# Reading a nanobody interface, swap by swap

Our target is a CENP-V/GFA domain-containing protein from Pseudomonadota, and our binder is a nanobody. Every structure and outcome here is computed, and none is measured at the bench.

Target sequence: MTRTGGCRCGAVRYTLSAEPVATRLCWCRDCQYWALGNAAVNIMVPRAAVTVQGEPRRWESLADSGNHMCRSFCGQCGTQVFSEALENTRHMVIRVGTLDDATGIAPTVVIWTDSAPSWAYIDPALKAFPRQPG

Starting nanobody: EVQLVESGGGLVQPGGSLTLSCAASGFFEGVYDMAWYRQAPGKKRELVAGIDIDGDIDYMDSVKGRFTISRDNAKNSVYLQMNSLRAEDTAVYYCAAILAYFLEDLYWGQGTLVTVSS

This is the structural model for those sequences.
């Protein structure tokens, strides 16, 4: 099914023509920056299924793995929309909060629980990983 | 430690064949996507072929019909059968993997050299 979404102000919009490959909560420190100190809720999707209207701003950084990470956000309202490793030519991440309708989208896994603050609730029904495999 | 180990590179004449293999090992719950990339001197690394856990496959245009990717999920291994090799296929070939549940980041092998030369 086709889903739509975008930033808070509407300057960046997208369509998603495939179901997410995965939906996850992430407590890594980077995700906490993007999610205002909470876990980020992310869907992994095929790149070919995403069509973007508008011109998001991009911020690039080098991960410890050597991969070049890129985070895309709206230059007008600041909404974080996409994340990707540039070397990963097949998949990318959409921030779940940017979907117009997230019905049926729910995390089944939580990662980087070692980085979660002490007040965080980690639902025991979710498959949990303390860190990324080395 | 997560490790990807490539094998099968070498020197081959134009029109020849090689099979590349790569196995992922270490402590992880599974491998979602496996792929072969290549990098020729002075060029950017480029996707050659990829295959996900469901068997969905992509090839770069210039290798379609000549190269075949396959995987063995029980062994966490990916293979690239390269037929009808051309001089422009000369490159270091890198195995890449995306682990289940950690879907943004790629794990890389050290590379195996393929040289196609008379």
């Amino acid at each position: 099914m086709t889903r739509t979404g975008g930033c808070r102000c509407g300057a960046v919009r997208y369509t998603l023509s495939a179901e997410p490959v995965a939906t996850r909560l992430c407590w890594c420190r980077d995700c906490q920056y993007w999610a205002l100190g909470n876990a980020a809720v992310n869907i992994m999707v095929p790149r070919a299924a995403v069509t973007v209207q508008g011109e998001p701003r991009r911020w690039e950084s080098l991960a410890d793995s050597g991969n070049h990470m890129c985070r895309s956000f709206c230059g007008q309202c600041g909404t974080q929309v996409f994340s990707e490793a540039l070397e990963n030519t097949r998949h990318m991440v959409i921030r779940v909060g940017t979907l117009d309708d997230a019905t049926g989208i729910a995390p089944t896994v939580v990662i980087w629980t070692d980085s979660a603050p002490s007040w965080a609730y980690i639902d025991p029904a979710l498959k949990a990983f303390p860190r990324q495999p080395g | 430690e997560v490790q990807l180990v490539e094998s099968g590179g070498g020197l081959v004449q134009p029109g020849g064949s090689l099979t590349l293999s790569c196995a992922a090992s270490g402590f992880f719950e599974g491998v979602y996507d496996m792929a072969w990339y290549r990098q020729a001197p002075g060029k950017k690394r480029e996707l050659v072929a990829g295959i996900d856990i469901d068997g969905d496959i992509d090839y770069m245009d210039s290798v379609k019909g000549r190269f075949t990717i396959s995987r063995d999920n029980a062994k966490n291994s990916v293979y690239l059968q390269m037929n009808s090799l051309r001089a422009e296929d000369t490159a270091v070939y890198y195995c890449a993997a995306i682990l289940a549940y950690f879907l943004e980041d790629l794990y890389w092998g050290q590379g195996t050299l393929v040289t196609v030369s008379s």

Numbering runs sequentially along each chain, without an antibody scheme. The binder's CDR3 loop makes most of the contact. Its Y101 and F102 lie against a patch that includes target V109, I111 and F129, its E104 pairs with target R24, and its residues 105 to 107 hydrogen-bond around target N67 and Q132. Elsewhere, binder D33 in CDR1 and D58 in CDR2 form salt bridges with target R90.

Each round changes the best design so far, the parent, and is judged against it.

## The far end of CDR3

Problem 1. Binder L106 rests against target loop residues E87 and N88. What does L106H do?

Solution. It gives a predicted loss. Histidine still touches both and hydrogen-bonds to the backbone of target E87, but this position's backbone bond to target N67 disappears, as does the bond from binder E104 to target S83. Leucine may simply seat the loop better.

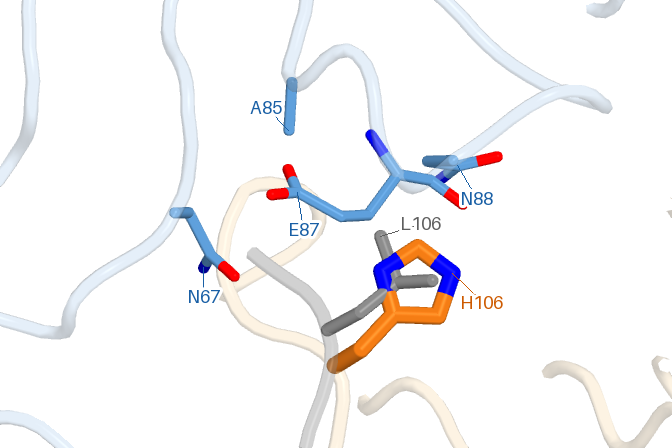
L106H near target N67, E87 and N88, with the old side chain gray, the new one orange and target residues blue. These views use one predicted model apiece and draw its polar contacts as dashes; the text counts only contacts that most of the models share.

Problem 2. How does an acid fare in the same place, L106D?

Solution. The predicted loss is large, and the binder can no longer be placed reliably. Plausibly, aspartate gives up leucine's nonpolar surface while bringing negative charge close to target E87.

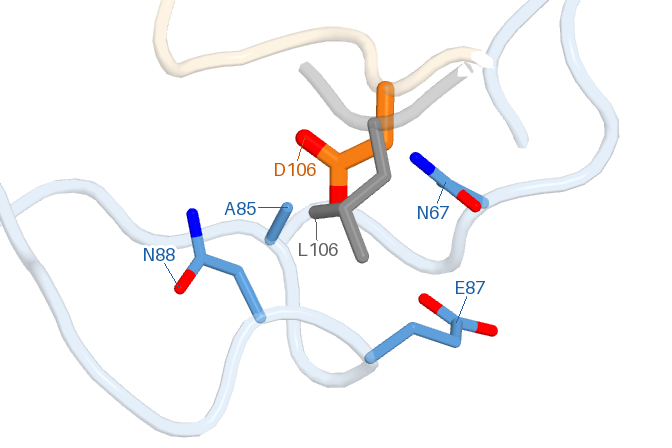
L106D beside target N67, E87 and N88.

Problem 3. Next door, binder D105 hydrogen-bonds to target S65, N67 and Q132. What if D105R reverses its charge?

Solution. Predicted binding is essentially unchanged, and the parent stays. Arginine gives up those bonds and leans on target S65 and Q132 instead. A well-connected residue need not be indispensable.

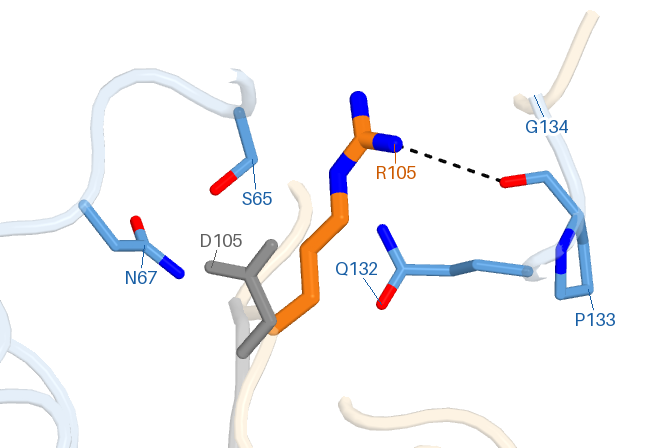
D105R among target S65, N67 and Q132.

Problem 4. What about two positive side chains in this stretch, D105K and Y107R?

Solution. Together they bring a predicted loss. Both bond to the backbone of G134, the target's last residue, replacing the earlier hydrogen bonds at these positions. Binder V2 and L99 also lose their hold on the target's tail. We cannot divide the cost between the swaps.

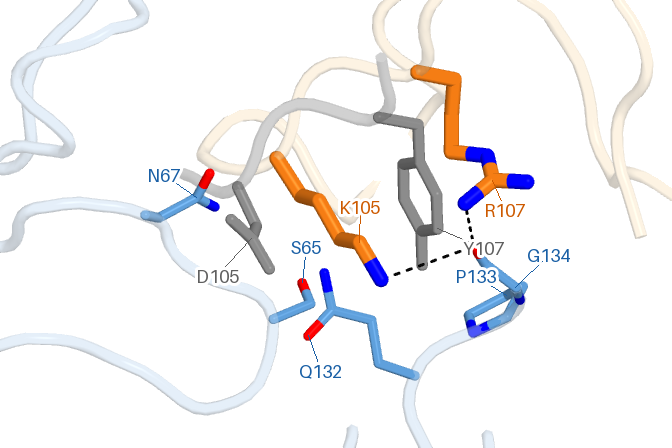
D105K and Y107R with target Q132, P133 and G134.

Problem 5. Suppose we pair Y107D with F27S in CDR1. Which way does it go?

Solution. This is a predicted gain, and both swaps enter the parent. Aspartate drops tyrosine's bonds to target Q132 and P133, while binder position 27 only grazes target P133 before and after. Binder D33 now meets target H91, and binder I98 meets target M44 and H91. This round alone credits neither swap.

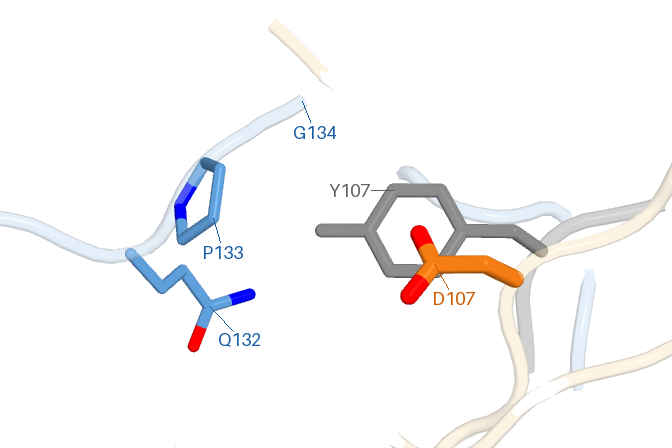
Y107D next to target Q132, P133 and G134.

## Around target M44, R90 and H91

Problem 6. Binder D33 pairs with target R90. What follows from D33E, the same charge on a longer arm?

Solution. A large predicted loss follows. Glutamate keeps the salt bridge and even hydrogen-bonds to target H91, yet binder Y37, Y101 and F102 lose contacts with target T89, P133 and V21, respectively. The extra carbon may push the rest of the binder out of position.

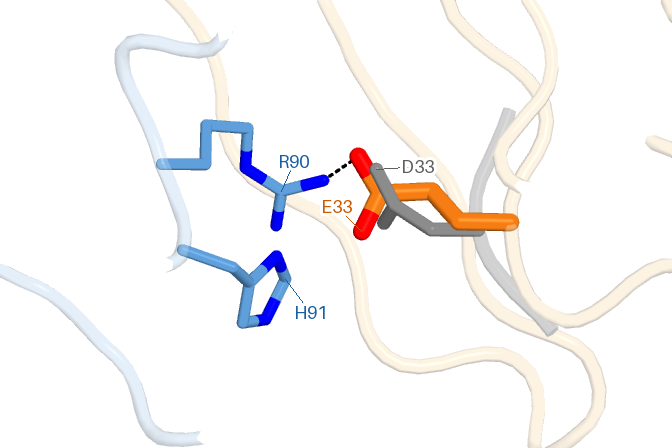
D33E facing target R90 and H91.

Problem 7. At the start of CDR3, binder I98 touches target M44 and H91. What happens with I98G?

Solution. We get a predicted gain, and G98 is carried forward. Glycine has no lasting contact itself, but the backbone bond to target R24 passes from binder F102 to Y101. Binder Y101 also settles against target V109, and binder F102 against target I111. Less bulk or more flexibility may let these rings fit better.

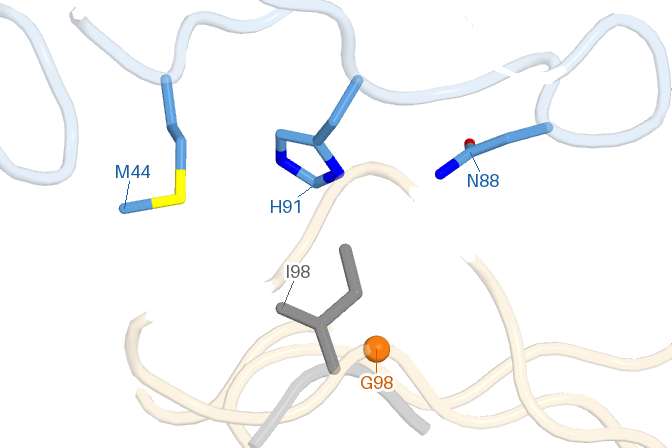
I98G near target M44, N88 and H91.

Problem 8. Staying in CDR3, how do A100L and D105P fare together?

Solution. They produce a large predicted loss, with the binder in a different pose. Leucine reaches target M44, while proline touches target N67 and bonds through its backbone to target S65. Added bulk or a stiffer backbone could be redirecting the loop.

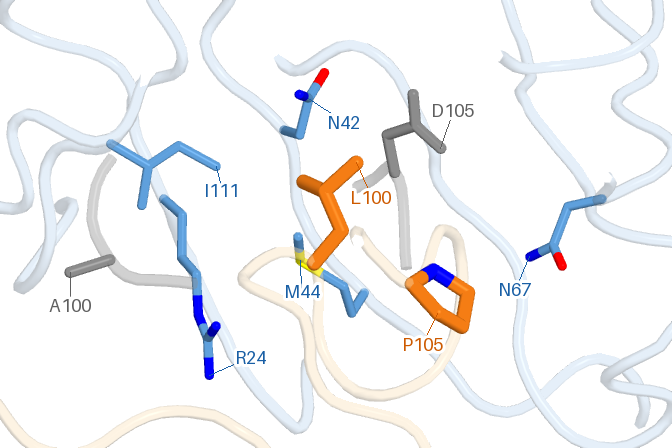
A100L and D105P with target R24, M44 and N67.

## CDR1, CDR2 and the rim

Problem 9. Binder S27 only brushes target G134. What if S27F returns the ring to CDR1?

Solution. The result is a large predicted loss, with no dependable pose. This swap isolates position 27: in this parent, serine is strongly preferred to phenylalanine. So faint a contact cannot explain that, though an effect on loop shape might.

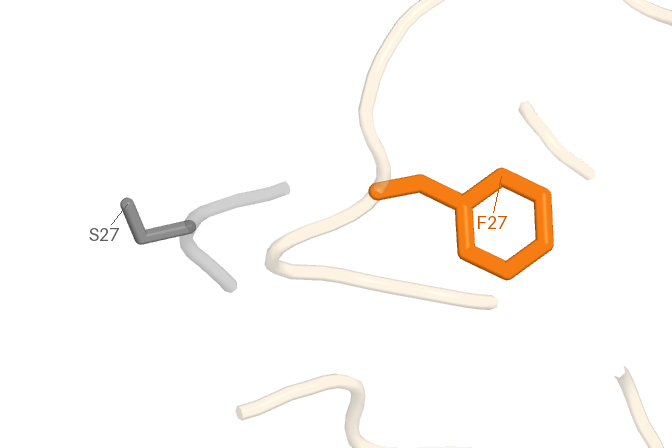
S27F, with no target residue close enough to draw.

Problem 10. Its neighbor, binder F28, now has no stable contact with the target. Does F28T matter?

Solution. It does, giving a predicted loss. Threonine makes no stable contact either, but binder E29 stops resting on target F129. Perhaps the ring supports CDR1 from within.

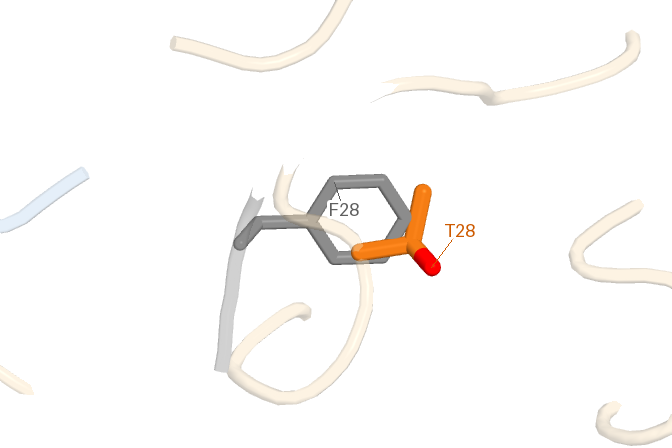
F28T, with no target residue within drawing range.

Problem 11. In CDR2, binder D52 lies at the fringe of target R90. What do you expect from D52L?

Solution. The swap causes a large predicted loss and leaves the pose uncertain. Aspartate may contribute to the acidic surroundings of target R90, or help organize the binder's own loops. Without a reliable structure, both remain guesses.

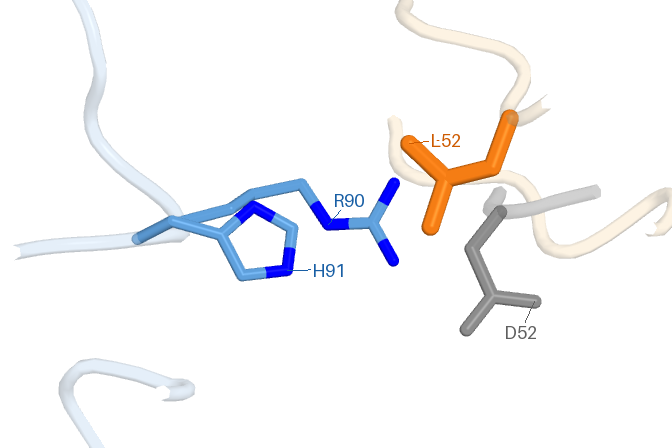
D52L near target R90 and H91.

Problem 12. What if S27F comes with E104F, which places a ring in CDR3 near target R24 and V93?

Solution. Again the predicted loss is large, and no trustworthy pose emerges. Phenylalanine cannot form glutamate's salt bridge with target R24. However, S27F alone has a similar outcome, so we learn little about binder position 104.

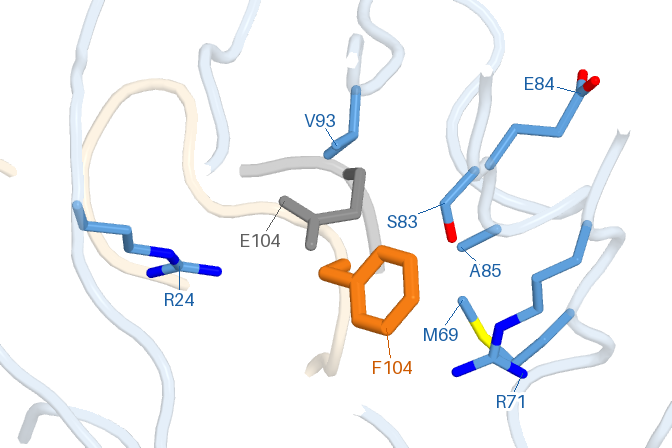
E104F among target R24, M69 and V93.

## CDR3 and the target's C-terminal stretch

Problem 13. How does CDR3 respond to a larger residue, L99Y, combined with a smaller one, D105S?

Solution. The pair comes out as a predicted loss. Tyrosine makes firmer contact with target G134, but serine bonds only to target N67, letting go of target S65. Binder E29 also leaves target F129. Either swap could be responsible.

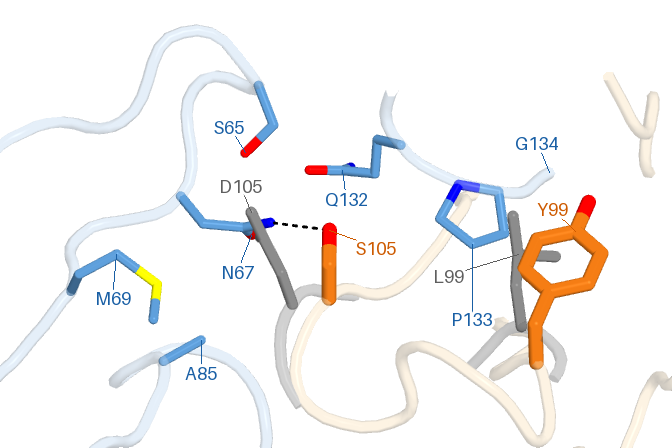
L99Y and D105S with target S65, N67 and G134.

Problem 14. Now take G30I in CDR1 with D107Y, which restores the starting tyrosine. What is the outcome?

Solution. A predicted gain makes this the new parent. Tyrosine again hydrogen-bonds to target Q132 and the backbone of target P133, while binder V2, Y101 and F102 pick up target G134, A22 and R131, respectively. Binder position 30 has no persistent contact either way. Tyrosine offers the visible explanation, but isoleucine could contribute indirectly.

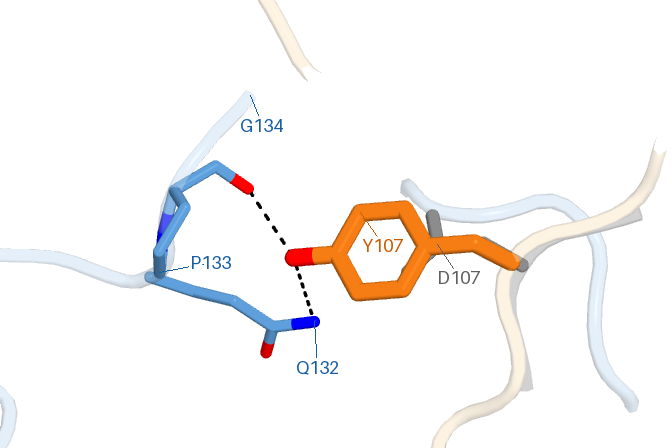
D107Y beside target Q132, P133 and G134.

Problem 15. What does A100L do when its partner in CDR3 is D105G?

Solution. We see a predicted loss. Leucine only skims target V21, A22 and M44, and glycine forfeits the bonds to target S65, N67 and Q132. Binder F102 also comes away from target I111 and F129. Both pairs containing A100L fare poorly, but it is never tested alone.

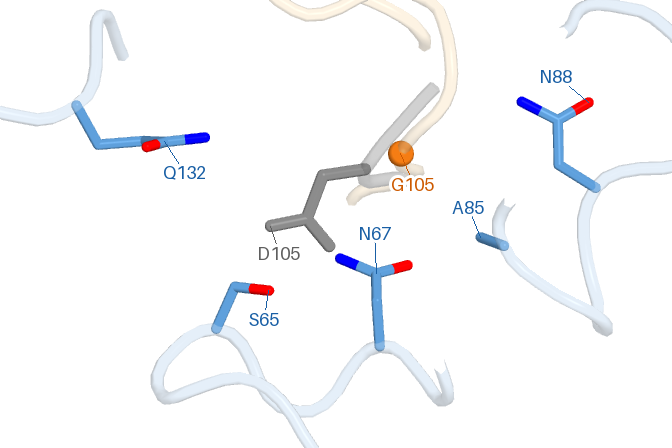
D105G near target S65, N67 and Q132.

Problem 16. Consider two glutamates, D56E in CDR2 and Y101E in CDR3, the latter near target K127. How do they fare?

Solution. They amount to a predicted loss. Binder E101 keeps the backbone bond to target R24 and forms a salt bridge with target K127, but binder E29 stops lying against that lysine, and binder D105 loses target Q132. Binder position 56 stays marginal to target R90. The new charge pair may not repay the lost ring, though D56E could share the cost.

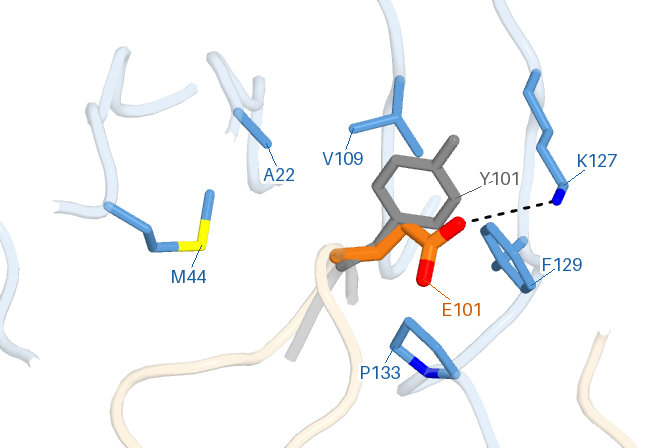
Y101E with target V109, K127 and F129.

## The whole interface

The best design is the parent from round 14, a large predicted gain over the start. It carries F27S, G30I and I98G, with position 107 back at tyrosine.

Final nanobody: EVQLVESGGGLVQPGGSLTLSCAASGSFEIVYDMAWYRQAPGKKRELVAGIDIDGDIDYMDSVKGRFTISRDNAKNSVYLQMNSLRAEDTAVYYCAAGLAYFLEDLYWGQGTLVTVSS

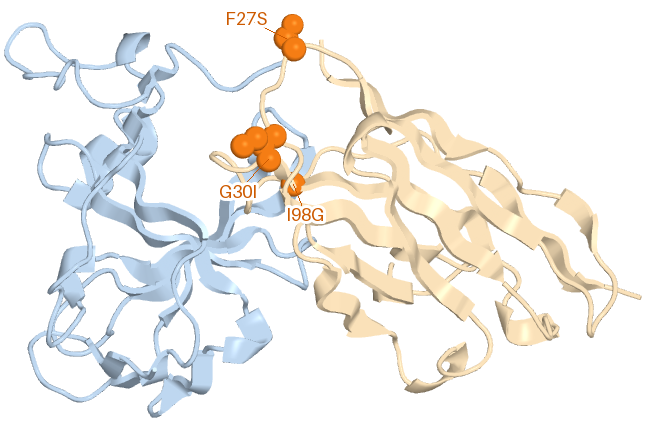
The whole final complex, with the target pale blue, the binder pale orange and side chains that differ from the start as orange spheres.

So what does this target want? The predictions favor a CDR3 with aromatic Y101 and F102 over target V109, I111 and F129, and nonpolar L103 against target V21 and M44. Acidic binder E104 meets target R24, and binder Y107 bonds to the target's tail. These assignments rest mainly on modelled contacts. Single swaps support leucine over histidine or aspartate at binder position 106, while position 105 accepts arginine as well as aspartate in the starting design.

Around target R90, the predictions favor short acids: binder D33 and D58 form the salt bridges, with D52 nearby. They also favor small residues at binder positions 27 and 98 and a ring at 28, although these hardly touch the target in the final model.

The swaps to avoid, on these predictions, are those that lengthen binder D33, make D52 hydrophobic, put an acid at 106 or return phenylalanine to 27. Judge any new contact by what the rest of the interface gives up to make room for it.